# Designing a minibinder for a glycerol uptake operon antiterminator-related protein

The target is a bacterial glycerol uptake operon antiterminator-related protein, or possibly one domain of it.

Target sequence: MRVIASPLLKGIIASLWEFTDPEYIPVDTVFILTSTLTRLPCEVEACHAAGKRVFVDMDFVEGLSEGKAAIEFLRSIGVDGLISVKLSNFHYAKKIGMPFVLRVFALDSRAVEKAYNQVKSNGVDIVEILPGCASLKVGKMFKALGINVITGGLVTTGQEAKKLLQIVDAISTSARNLWTKEEF

Starting binder, 90 residues: DEDEREEMLIELLSAMVEIGRELDARFDAVDDDNEAAKARLGRLSKRFRRLALRVFSNFDEEQAERILRMLRRLLREVKAFSDDDDDDDD

Structure prediction before any mutation:
């Protein structure tokens, strides 16, 4: 039975290519896009100390192996959710109750169709569509599945962000000027 | 200056589209039980995804030509990929 509730990820999300002290991040949710096995636990702890939820792109943690053990390690250090392009990671995250964002590179119509079919047939409940401009065309299609849709990538202006938030639930962005524009 | 940024983004995106298509074609062609070939393609795919994420989430105009060269090199490597069963020249 599908529960009608507010999406888990909404509004502006700070995406960090390079880790930034979370005390200076004015939004509540952080995506760590790259890290290393040795730095990540301290980065997660710093995010929590600053009151942030932290999602980690597990595909780009240097030194982290693949598979179930990697996911369990990430859970053990307090990661609030995972980001990956790999559907196998979604299946295990779902089994253990870990929030999971399936990243979709919406580069052409074939890539979009393949991702849409995978999302629908596997019951994926959170997606991130890159780049942000692709969501102007396909964001509603994914939203029609009744799932949580995040978009991001090359979104740098408040006008772009406002337009996208009329279509999707959240924007992940490294553009610091967007982190302070909470009136979207 | 905005025209130059837009042209560079178009070149970057075009290269990424082609890499994605070539990778998909190779993954579709590799036998399901050929774990070595799938692992090699997986490493190429990971390099691609990292570059794409860097462009989308940390775009730096000063680095754009360098990233484009890296994408073009990766495309050549993906196009040159073969499902080698062994490496000797008997």
């Amino acid at each position: 039975m599908r529960v009608i509730a507010s999406p888990l990820l909404k509004g502006i999300i700070a995406s960090l290519w390079e880790f930034t002290d979370p005390e200076y991040i004015p939004v509540d949710t952080v995506f760590i896009l790259t890290s290393t096995l040795t730095r990540l636990p301290c980065e997660v702890e710093a995010c929590h100390a600053a009151g942030k939820r932290v999602f980690v792109d597990m595909d780009f943690v240097e030194g982290l192996s693949e598979g179930k053990a990697a996911i369990e390690f990430l859970r053990s250090i307090g990661v609030d959710g995972l980001i990956s392009v790999k559907l196998s990671n979604f299946h295990y995250a779902k089994k253990i109750g870990m929030p999971f964002v399936l990243r979709v590179f919406a580069l052409d119509s074939r890539a979009v169709e393949k991702a849409y079919n995978q999302v629908k047939s596997n019951g994926v409940d959170i997606v991130e569509i890159l780049p942000g401009c692709a969501s102007l065309k396909v964001g509603k299609m994914f939203k029609a599945l009744g799932i949580n849709v995040i978009t991001g990538g090359l979104v740098t202006t408040g006008q772009e962000a406002k337009k996208l938030l009329q279509i999707v639930d959240a924007i992940s962005t490294s553009a610091r000027n967007l982190w302070t524009k909470e009136e979207f | 200056d905005e025209d130059e940024r837009e042209e560079m983004l178009i070149e970057l995106l075009s290269a990424m589209v082609e890499i994605g298509r070539e990778l998909d074609a190779r993954f579709d062609a590799v036998d399901d039980d050929n774990e070595a070939a799938k692992a090699r393609l997986g490493r190429l795919s990971k390099r691609f995804r990292r570059l794409a994420l860097r462009v989308f989430s940390n775009f730096d105009e000063e680095q754009a030509e360098r990233i484009l060269r890296m994408l073009r090199r990766l495309l050549r490597e993906v196009k040159a990929f073969s499902d080698d069963d062994d490496d000797d020249d008997d």

The target's site is built mostly from strands and loops. It mixes hydrophobic residues, including Trp17, Phe60, Phe105, Leu107 and Leu154, with charged ones such as Asp59, Arg103 and Arg110. The binder meets it with its first two helices and an adjoining loop.

All structures and binding outcomes here are computed predictions rather than measurements. Each round changes the working design, the best binder so far, and is compared with it.

## Round 1: Arg49Trp/Phe56Arg

Q: In binder helix 2, Arg49 forms a salt bridge with target Asp59, while Phe56 rests against target Phe105, Leu107, Leu130, Pro131 and Leu154. Is Arg49Trp/Phe56Arg predicted to bind more strongly?

A: No, predicted binding is much weaker. The variant cannot be placed reliably on the target. Losing a charge pair or putting a charge among hydrophobic residues could each explain this.

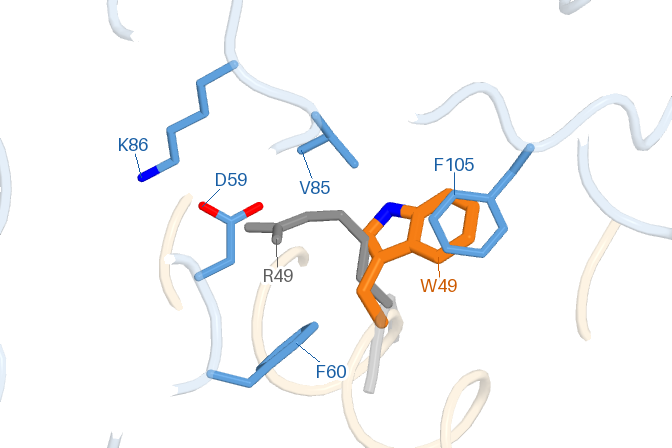
Arg49Trp, overlaid on the earlier design's pose near target Asp59, Val85 and Phe105, with the old side chain gray, the new one orange and target residues blue. In every panel, a dashed line is a polar contact in that particular model; only those that persist from model to model count as bonds in the text.

## Round 2: Asp24Phe/Ala52Leu

Q: Binder Asp24, in helix 1, pairs with target Arg110, and Ala52, in helix 2, touches target Phe105. Would Asp24Phe/Ala52Leu disrupt binding?

A: Yes, modelled binding is badly disrupted. Phe24 meets Arg110 without a salt bridge, Leu52 adds target Leu107, and binder Leu53 loses target Arg103. The branched leucine may fit awkwardly, but neither change is tested alone.

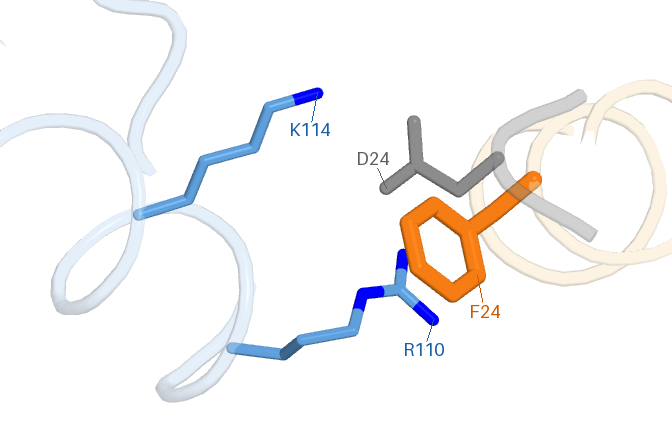
Asp24Phe beside target Arg110 and Lys114.

## Round 3: Lys46Asn/Phe48Tyr

Q: In binder helix 2, Lys46 hydrogen-bonds to the backbone of target Asp59 and lies against Phe60, while Phe48 contacts target Leu107. Does Lys46Asn/Phe48Tyr bind less well than the working design?

A: Yes, it is predicted to bind far less well. Asn46 only grazes target Lys86, and Tyr48 scarcely reaches Leu107. Asparagine may be too short, and tyrosine's hydroxyl may suit a hydrophobic contact poorly.

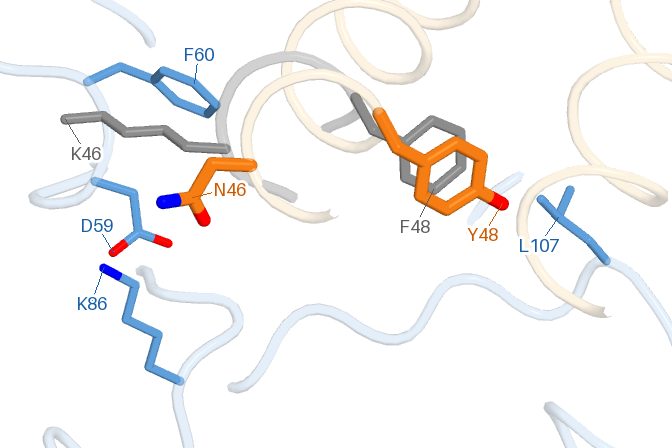
Lys46Asn/Phe48Tyr with target Asp59, Phe60, Lys86 and Leu107.

## Round 4: Asp24Ser/Val55Ile

Q: Binder Asp24 pairs with target Arg110, while Val55, in helix 2, just brushes target Leu154. What is the effect of Asp24Ser/Val55Ile?

A: Neutral: predicted binding is about the same, and the changes are not kept. Ser24 makes only glancing contact with Arg110, as does Ile55 with Leu154. This salt bridge seems dispensable.

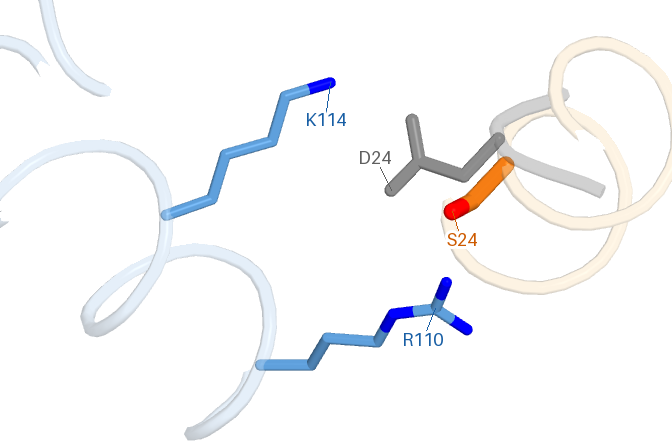
Asp24Ser near target Arg110 and Lys114.

## Round 5: Lys46Asn

Q: Binder Lys46 reaches both the backbone of target Asp59 and the side chain of Phe60. Does Lys46Asn alone make a better, worse or equivalent binder?

A: A much worse one by prediction, with no dependable placement on the target. This change is therefore enough to account for round 3. Lysine's length probably lets it cover the ring while donating a hydrogen bond.

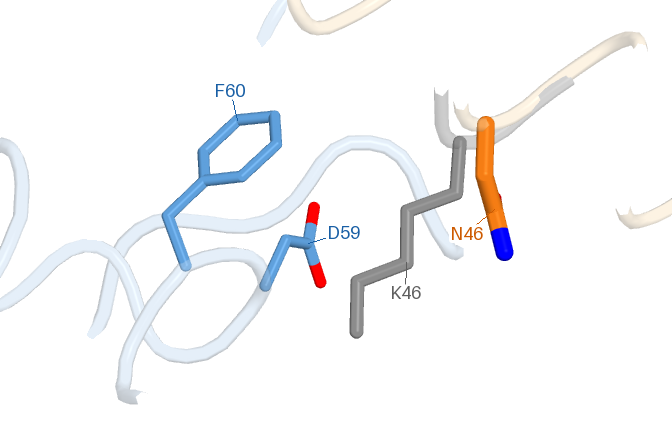
Lys46Asn with target Asp59 and Phe60.

## Round 6: Leu53Ser

Q: Leu53, in binder helix 2, nestles among target Trp17, Phe60 and Arg103. Is Leu53Ser expected to bind more strongly?

A: No, it is expected to bind far more weakly. Ser53 keeps Trp17 and hydrogen-bonds to Arg103 but loses Phe60, and binder Arg49 loses its salt bridge. The new polar bond apparently cannot replace leucine's hydrophobic bulk.

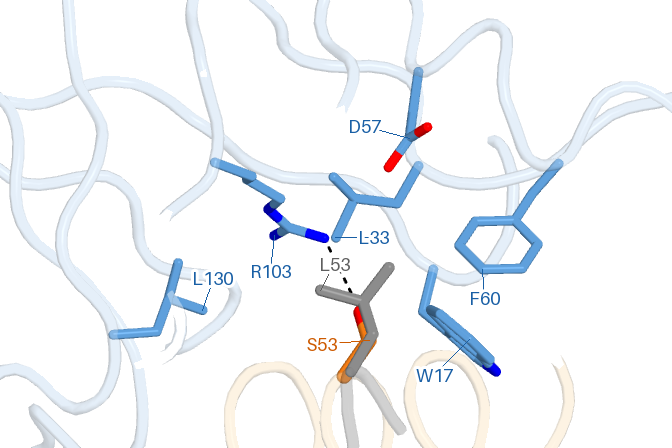
Leu53Ser among target Trp17, Phe60 and Arg103.

## Round 7: Phe59Ile

Q: Binder Phe59, in the loop after helix 2, leans on target Leu154. Would Phe59Ile disrupt binding?

A: Yes, computed binding falls sharply. Ile59 makes no lasting target contact, and neighbouring contacts rearrange, with binder Asn58 leaving target Trp17 and binder Phe56 trading target Leu107 for Gly153. The aromatic ring may help seat this end of the helix.

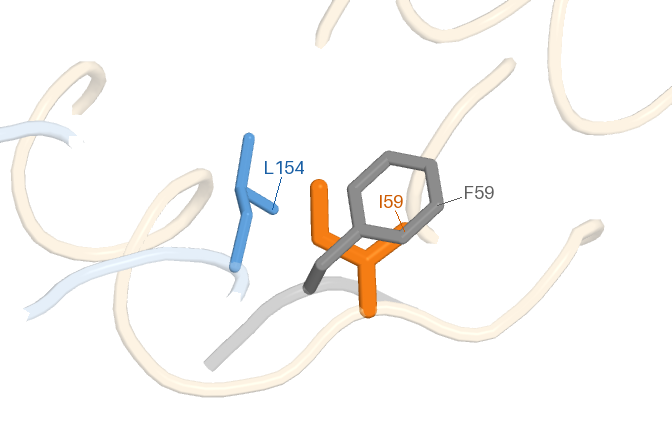
Phe59Ile beside target Leu154.

## Round 8: Asn58Tyr

Q: Asn58, in the same binder loop, touches target Trp17. Does Asn58Tyr bind less well than the working design?

A: Yes, it is predicted to bind less well. Tyr58 keeps Trp17 and hydrogen-bonds to target Glu18, but binder Phe59 loses target Leu154 and binder Arg49 loses its salt bridge. Accommodating the ring may displace more useful contacts.

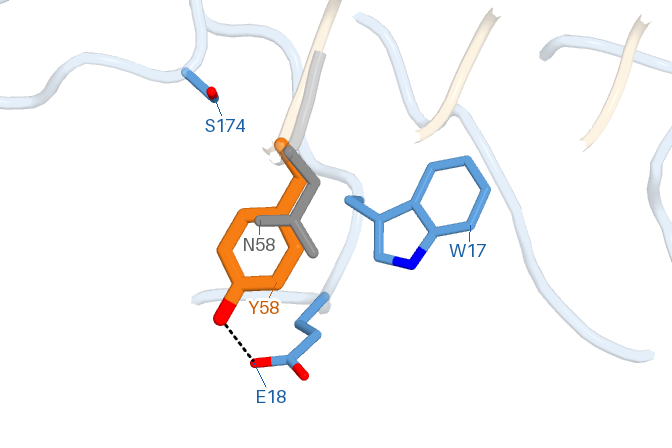
Asn58Tyr with target Trp17, Glu18 and Ser174.

## Round 9: Phe48Trp/Phe56Leu

Q: Binder Phe48 touches target Leu107, and binder Phe56 covers the hydrophobic patch around target Phe105 and Leu154. How does Phe48Trp/Phe56Leu affect binding?

A: Unfavourably: modelled binding suffers greatly, and no trustworthy bound arrangement emerges. Tryptophan may crowd its position or leucine may underfill the patch, but their effects cannot be separated.

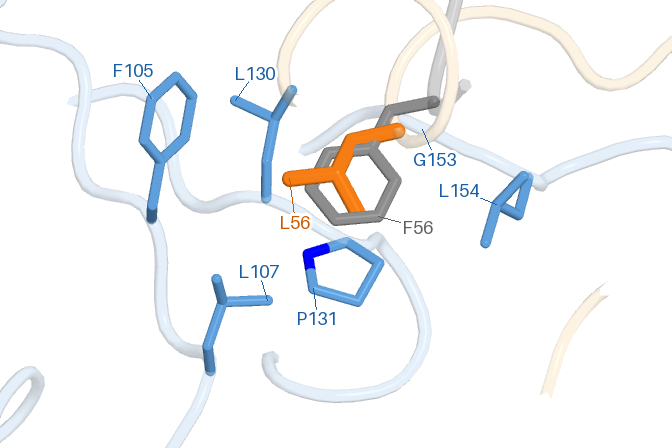
Phe56Leu with target Phe105, Leu107, Leu130, Pro131 and Leu154.

## Round 10: Gly20Asn

Q: Gly20, in binder helix 1, has no consistent contact with the target. Is Gly20Asn better, worse or equivalent?

A: It is a better predicted binder and becomes the working design. Asn20 reaches target Leu107, although binder Arg21 loses its salt bridge to target Asp108. The added side chain plausibly fills a gap, and replacing glycine may also steady the helix.

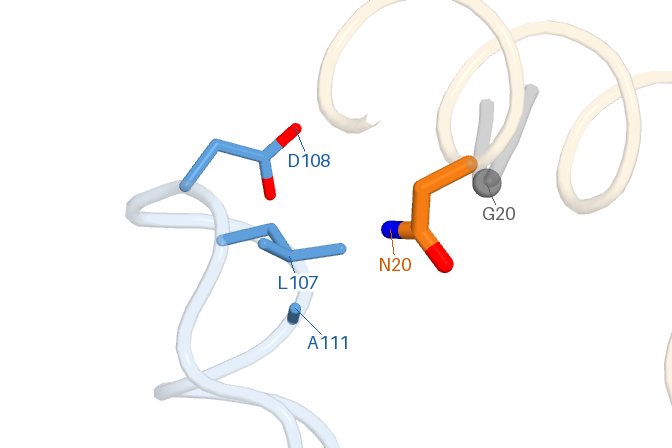
Gly20Asn near target Leu107, Asp108 and Ala111.

## Round 11: Leu9Met/Arg54Leu

Q: Binder Leu9, in helix 1, contacts target Leu154, and Arg54, in helix 2, lies against target Trp17. Is Leu9Met/Arg54Leu predicted to bind more strongly?

A: No, predicted binding is much weaker. Both positions keep their partners and binder Arg21 regains its salt bridge, but binder Lys46 and Arg49 lose their bonds to target Asp59, and binder Leu53 leaves target Arg103. Helix 2 may shift, though the contacts do not reveal why.

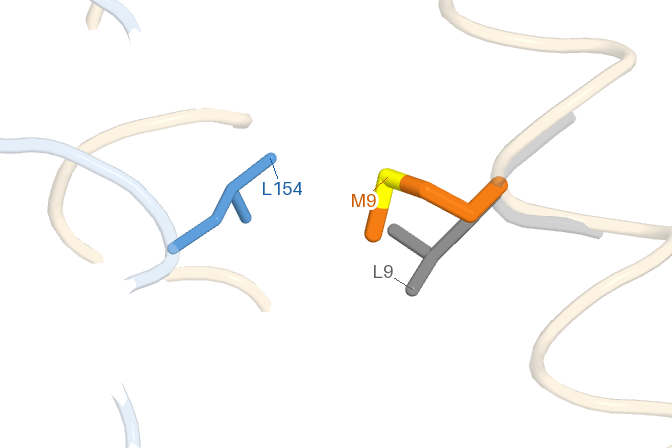
Leu9Met beside target Leu154.

## Round 12: Ala52Met/Ser57Phe

Q: In binder helix 2, Ala52 touches target Phe105, and Ser57 makes a backbone hydrogen bond to target Ser174. Would Ala52Met/Ser57Phe disrupt binding?

A: No, it enhances predicted binding, and both changes join the working design. Met52 spans target Phe105 and Leu107. Phe57 keeps the hydrogen bond and settles among target Ser15, Leu33, Leu130, Gly152, Gly153, Ser172 and Ser174. Filling this pocket and extending the hydrophobic contact probably help, though neither change can be credited alone.

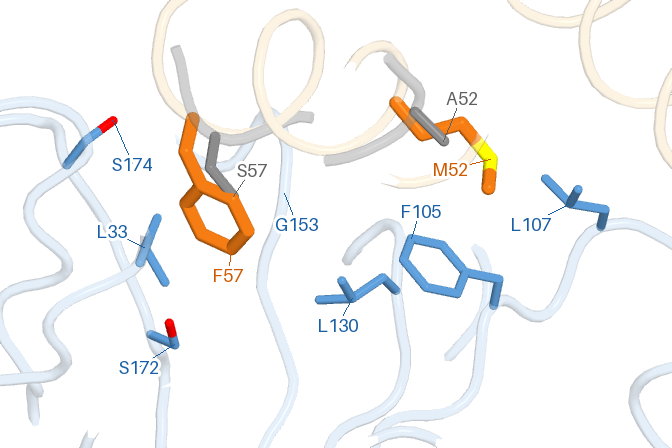
Ala52Met/Ser57Phe with target Leu33, Phe105, Leu107, Leu130 and Ser174.

## Round 13: Leu53Val/Phe56Arg

Q: Binder Leu53 now contacts target Phe60, Arg103 and Phe105, while binder Phe56 covers target Phe105, Leu130, Pro131, Gly153 and Leu154. Does Leu53Val/Phe56Arg bind less well than the working design?

A: Yes, far less well in the prediction, which leaves its position on the target uncertain. As in round 1, arginine probably suits the hydrophobic patch poorly, and the shorter valine may add to the loss.

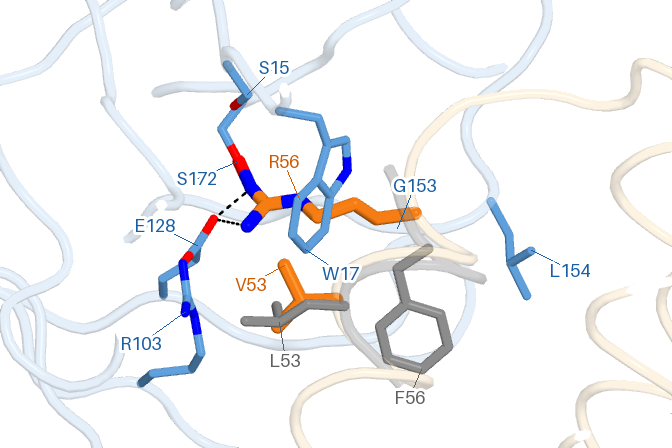
Leu53Val/Phe56Arg with target Trp17, Arg103, Glu128 and Leu154.

## Round 14: Leu53Tyr/Val55Met

Q: Binder Leu53 sits against target Phe60, Arg103 and Phe105, and binder Val55 skims target Leu154. What is the effect of Leu53Tyr/Val55Met?

A: Very unfavourable: computed binding drops steeply. Tyr53 adds target Trp17 and hydrogen bonds to target Asp57 and Arg103, while Met55 stays peripheral. However, binder Arg49 loses its salt bridge and binder Phe57 loses target Ser172. Tyrosine may be too large to let its neighbours sit well, although methionine could contribute.

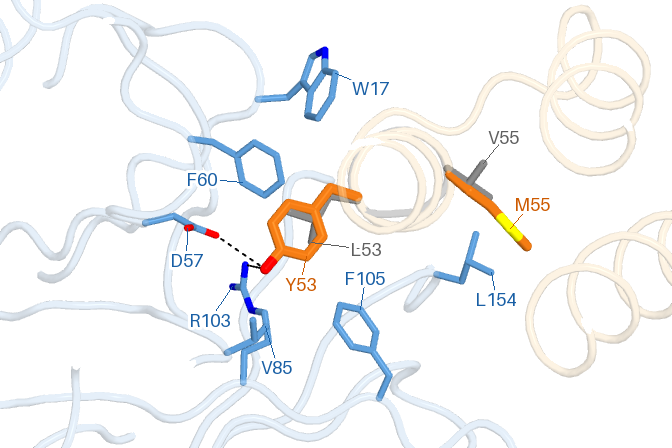
Leu53Tyr/Val55Met with target Trp17, Asp57, Phe60, Arg103 and Leu154.

## Round 15: Phe57Trp

Q: Binder Phe57 occupies the pocket lined by target Leu33, Leu130, Gly153 and Ser172. Is Phe57Trp better, worse or equivalent?

A: It is a worse predicted binder. Trp57 gains target Glu128 but loses Gly153 and Ser172, and the bonds from binder Lys46 and Arg49 to target Asp59 disappear. The larger ring probably sits differently and nudges the helix.

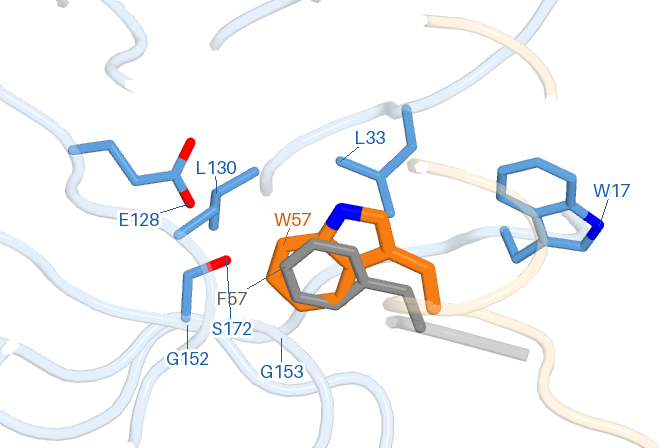
Phe57Trp among target Leu33, Glu128, Leu130, Gly153 and Ser172.

## Round 16: Asp24Trp/Val55Ile

Q: Binder Asp24 still pairs with target Arg110, and binder Val55 lightly touches target Leu154. Is Asp24Trp/Val55Ile predicted to bind more strongly?

A: No, predicted binding is comparable, so the working design stands. Trp24 lies against target Arg110 and Ala111 and hydrogen-bonds to Asp108, while Ile55 remains marginal. Binder Met16 and Val17 leave target Leu107, and binder Arg49 loses its salt bridge, so gains and losses may cancel.

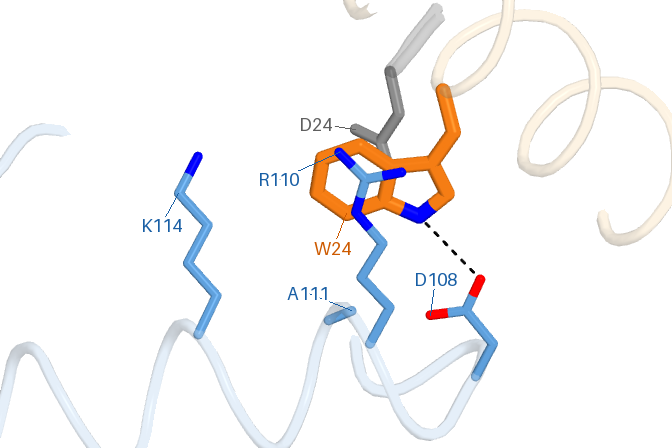
Asp24Trp near target Asp108, Arg110 and Ala111.

## Round 17: Leu44Tyr/Arg54Ala

Q: In binder helix 2, Leu44 has no regular target partner, and Arg54 contacts target Trp17. Would Leu44Tyr/Arg54Ala disrupt binding?

A: No, modelled binding looks undisturbed, and the changes are not carried forward. Tyr44 also lacks a steady partner, and Ala54 still touches Trp17, suggesting that arginine's length and charge are unnecessary here.

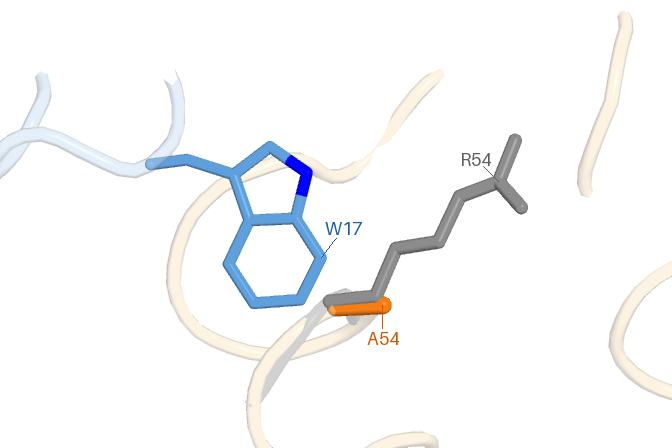
Arg54Ala beside target Trp17.

## The final design: Gly20Asn/Ala52Met/Ser57Phe

The best design comes from round 12 and is predicted to bind better than the starting one.

Final sequence: DEDEREEMLIELLSAMVEINRELDARFDAVDDDNEAAKARLGRLSKRFRRLMLRVFFNFDEEQAERILRMLRRLLREVKAFSDDDDDDDD

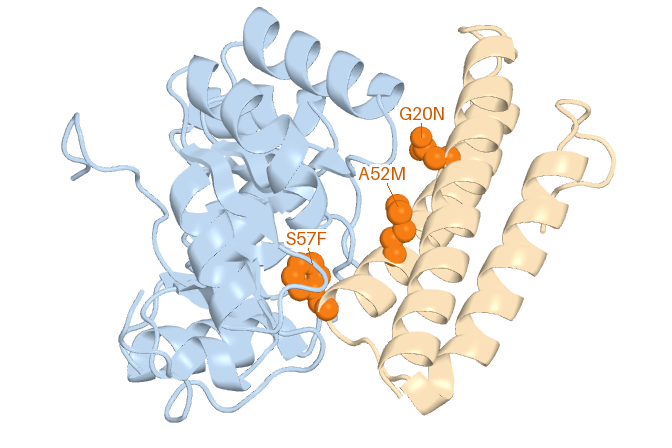
The final complex, with the target pale blue, the binder pale orange and the Gly20Asn/Ala52Met/Ser57Phe side chains as orange spheres.

## What this target wants from a binder

The predictions favour a closely fitted hydrophobic face on binder helix 2 and its loop: Leu53 against target Phe60 and Phe105, Phe56 and Phe59 around target Leu154, and Phe57 in the pocket by target Leu33 and Leu130. They also favour covering target Leu107, as binder Asn20, Phe48 and Met52 do, though the gain from Met52 cannot be separated from that of Phe57.

Near target Asp59, they favour keeping the binder's long, positively charged Lys46 and Arg49. The evidence is firmer for Lys46, since the Arg49 salt bridge disappears in one comparable variant as well as several poorer ones. Binder positions 24, 44, 54 and 55 tolerate some substitutions.

The changes to avoid are shortening Lys46, making Leu53 small and polar, enlarging Phe57 or Asn58, and removing the ring of Phe59. Every pair that replaces Phe56 also fares badly. Throughout, the predictions favour filling unused space while preserving existing packing over gaining hydrogen bonds at its expense.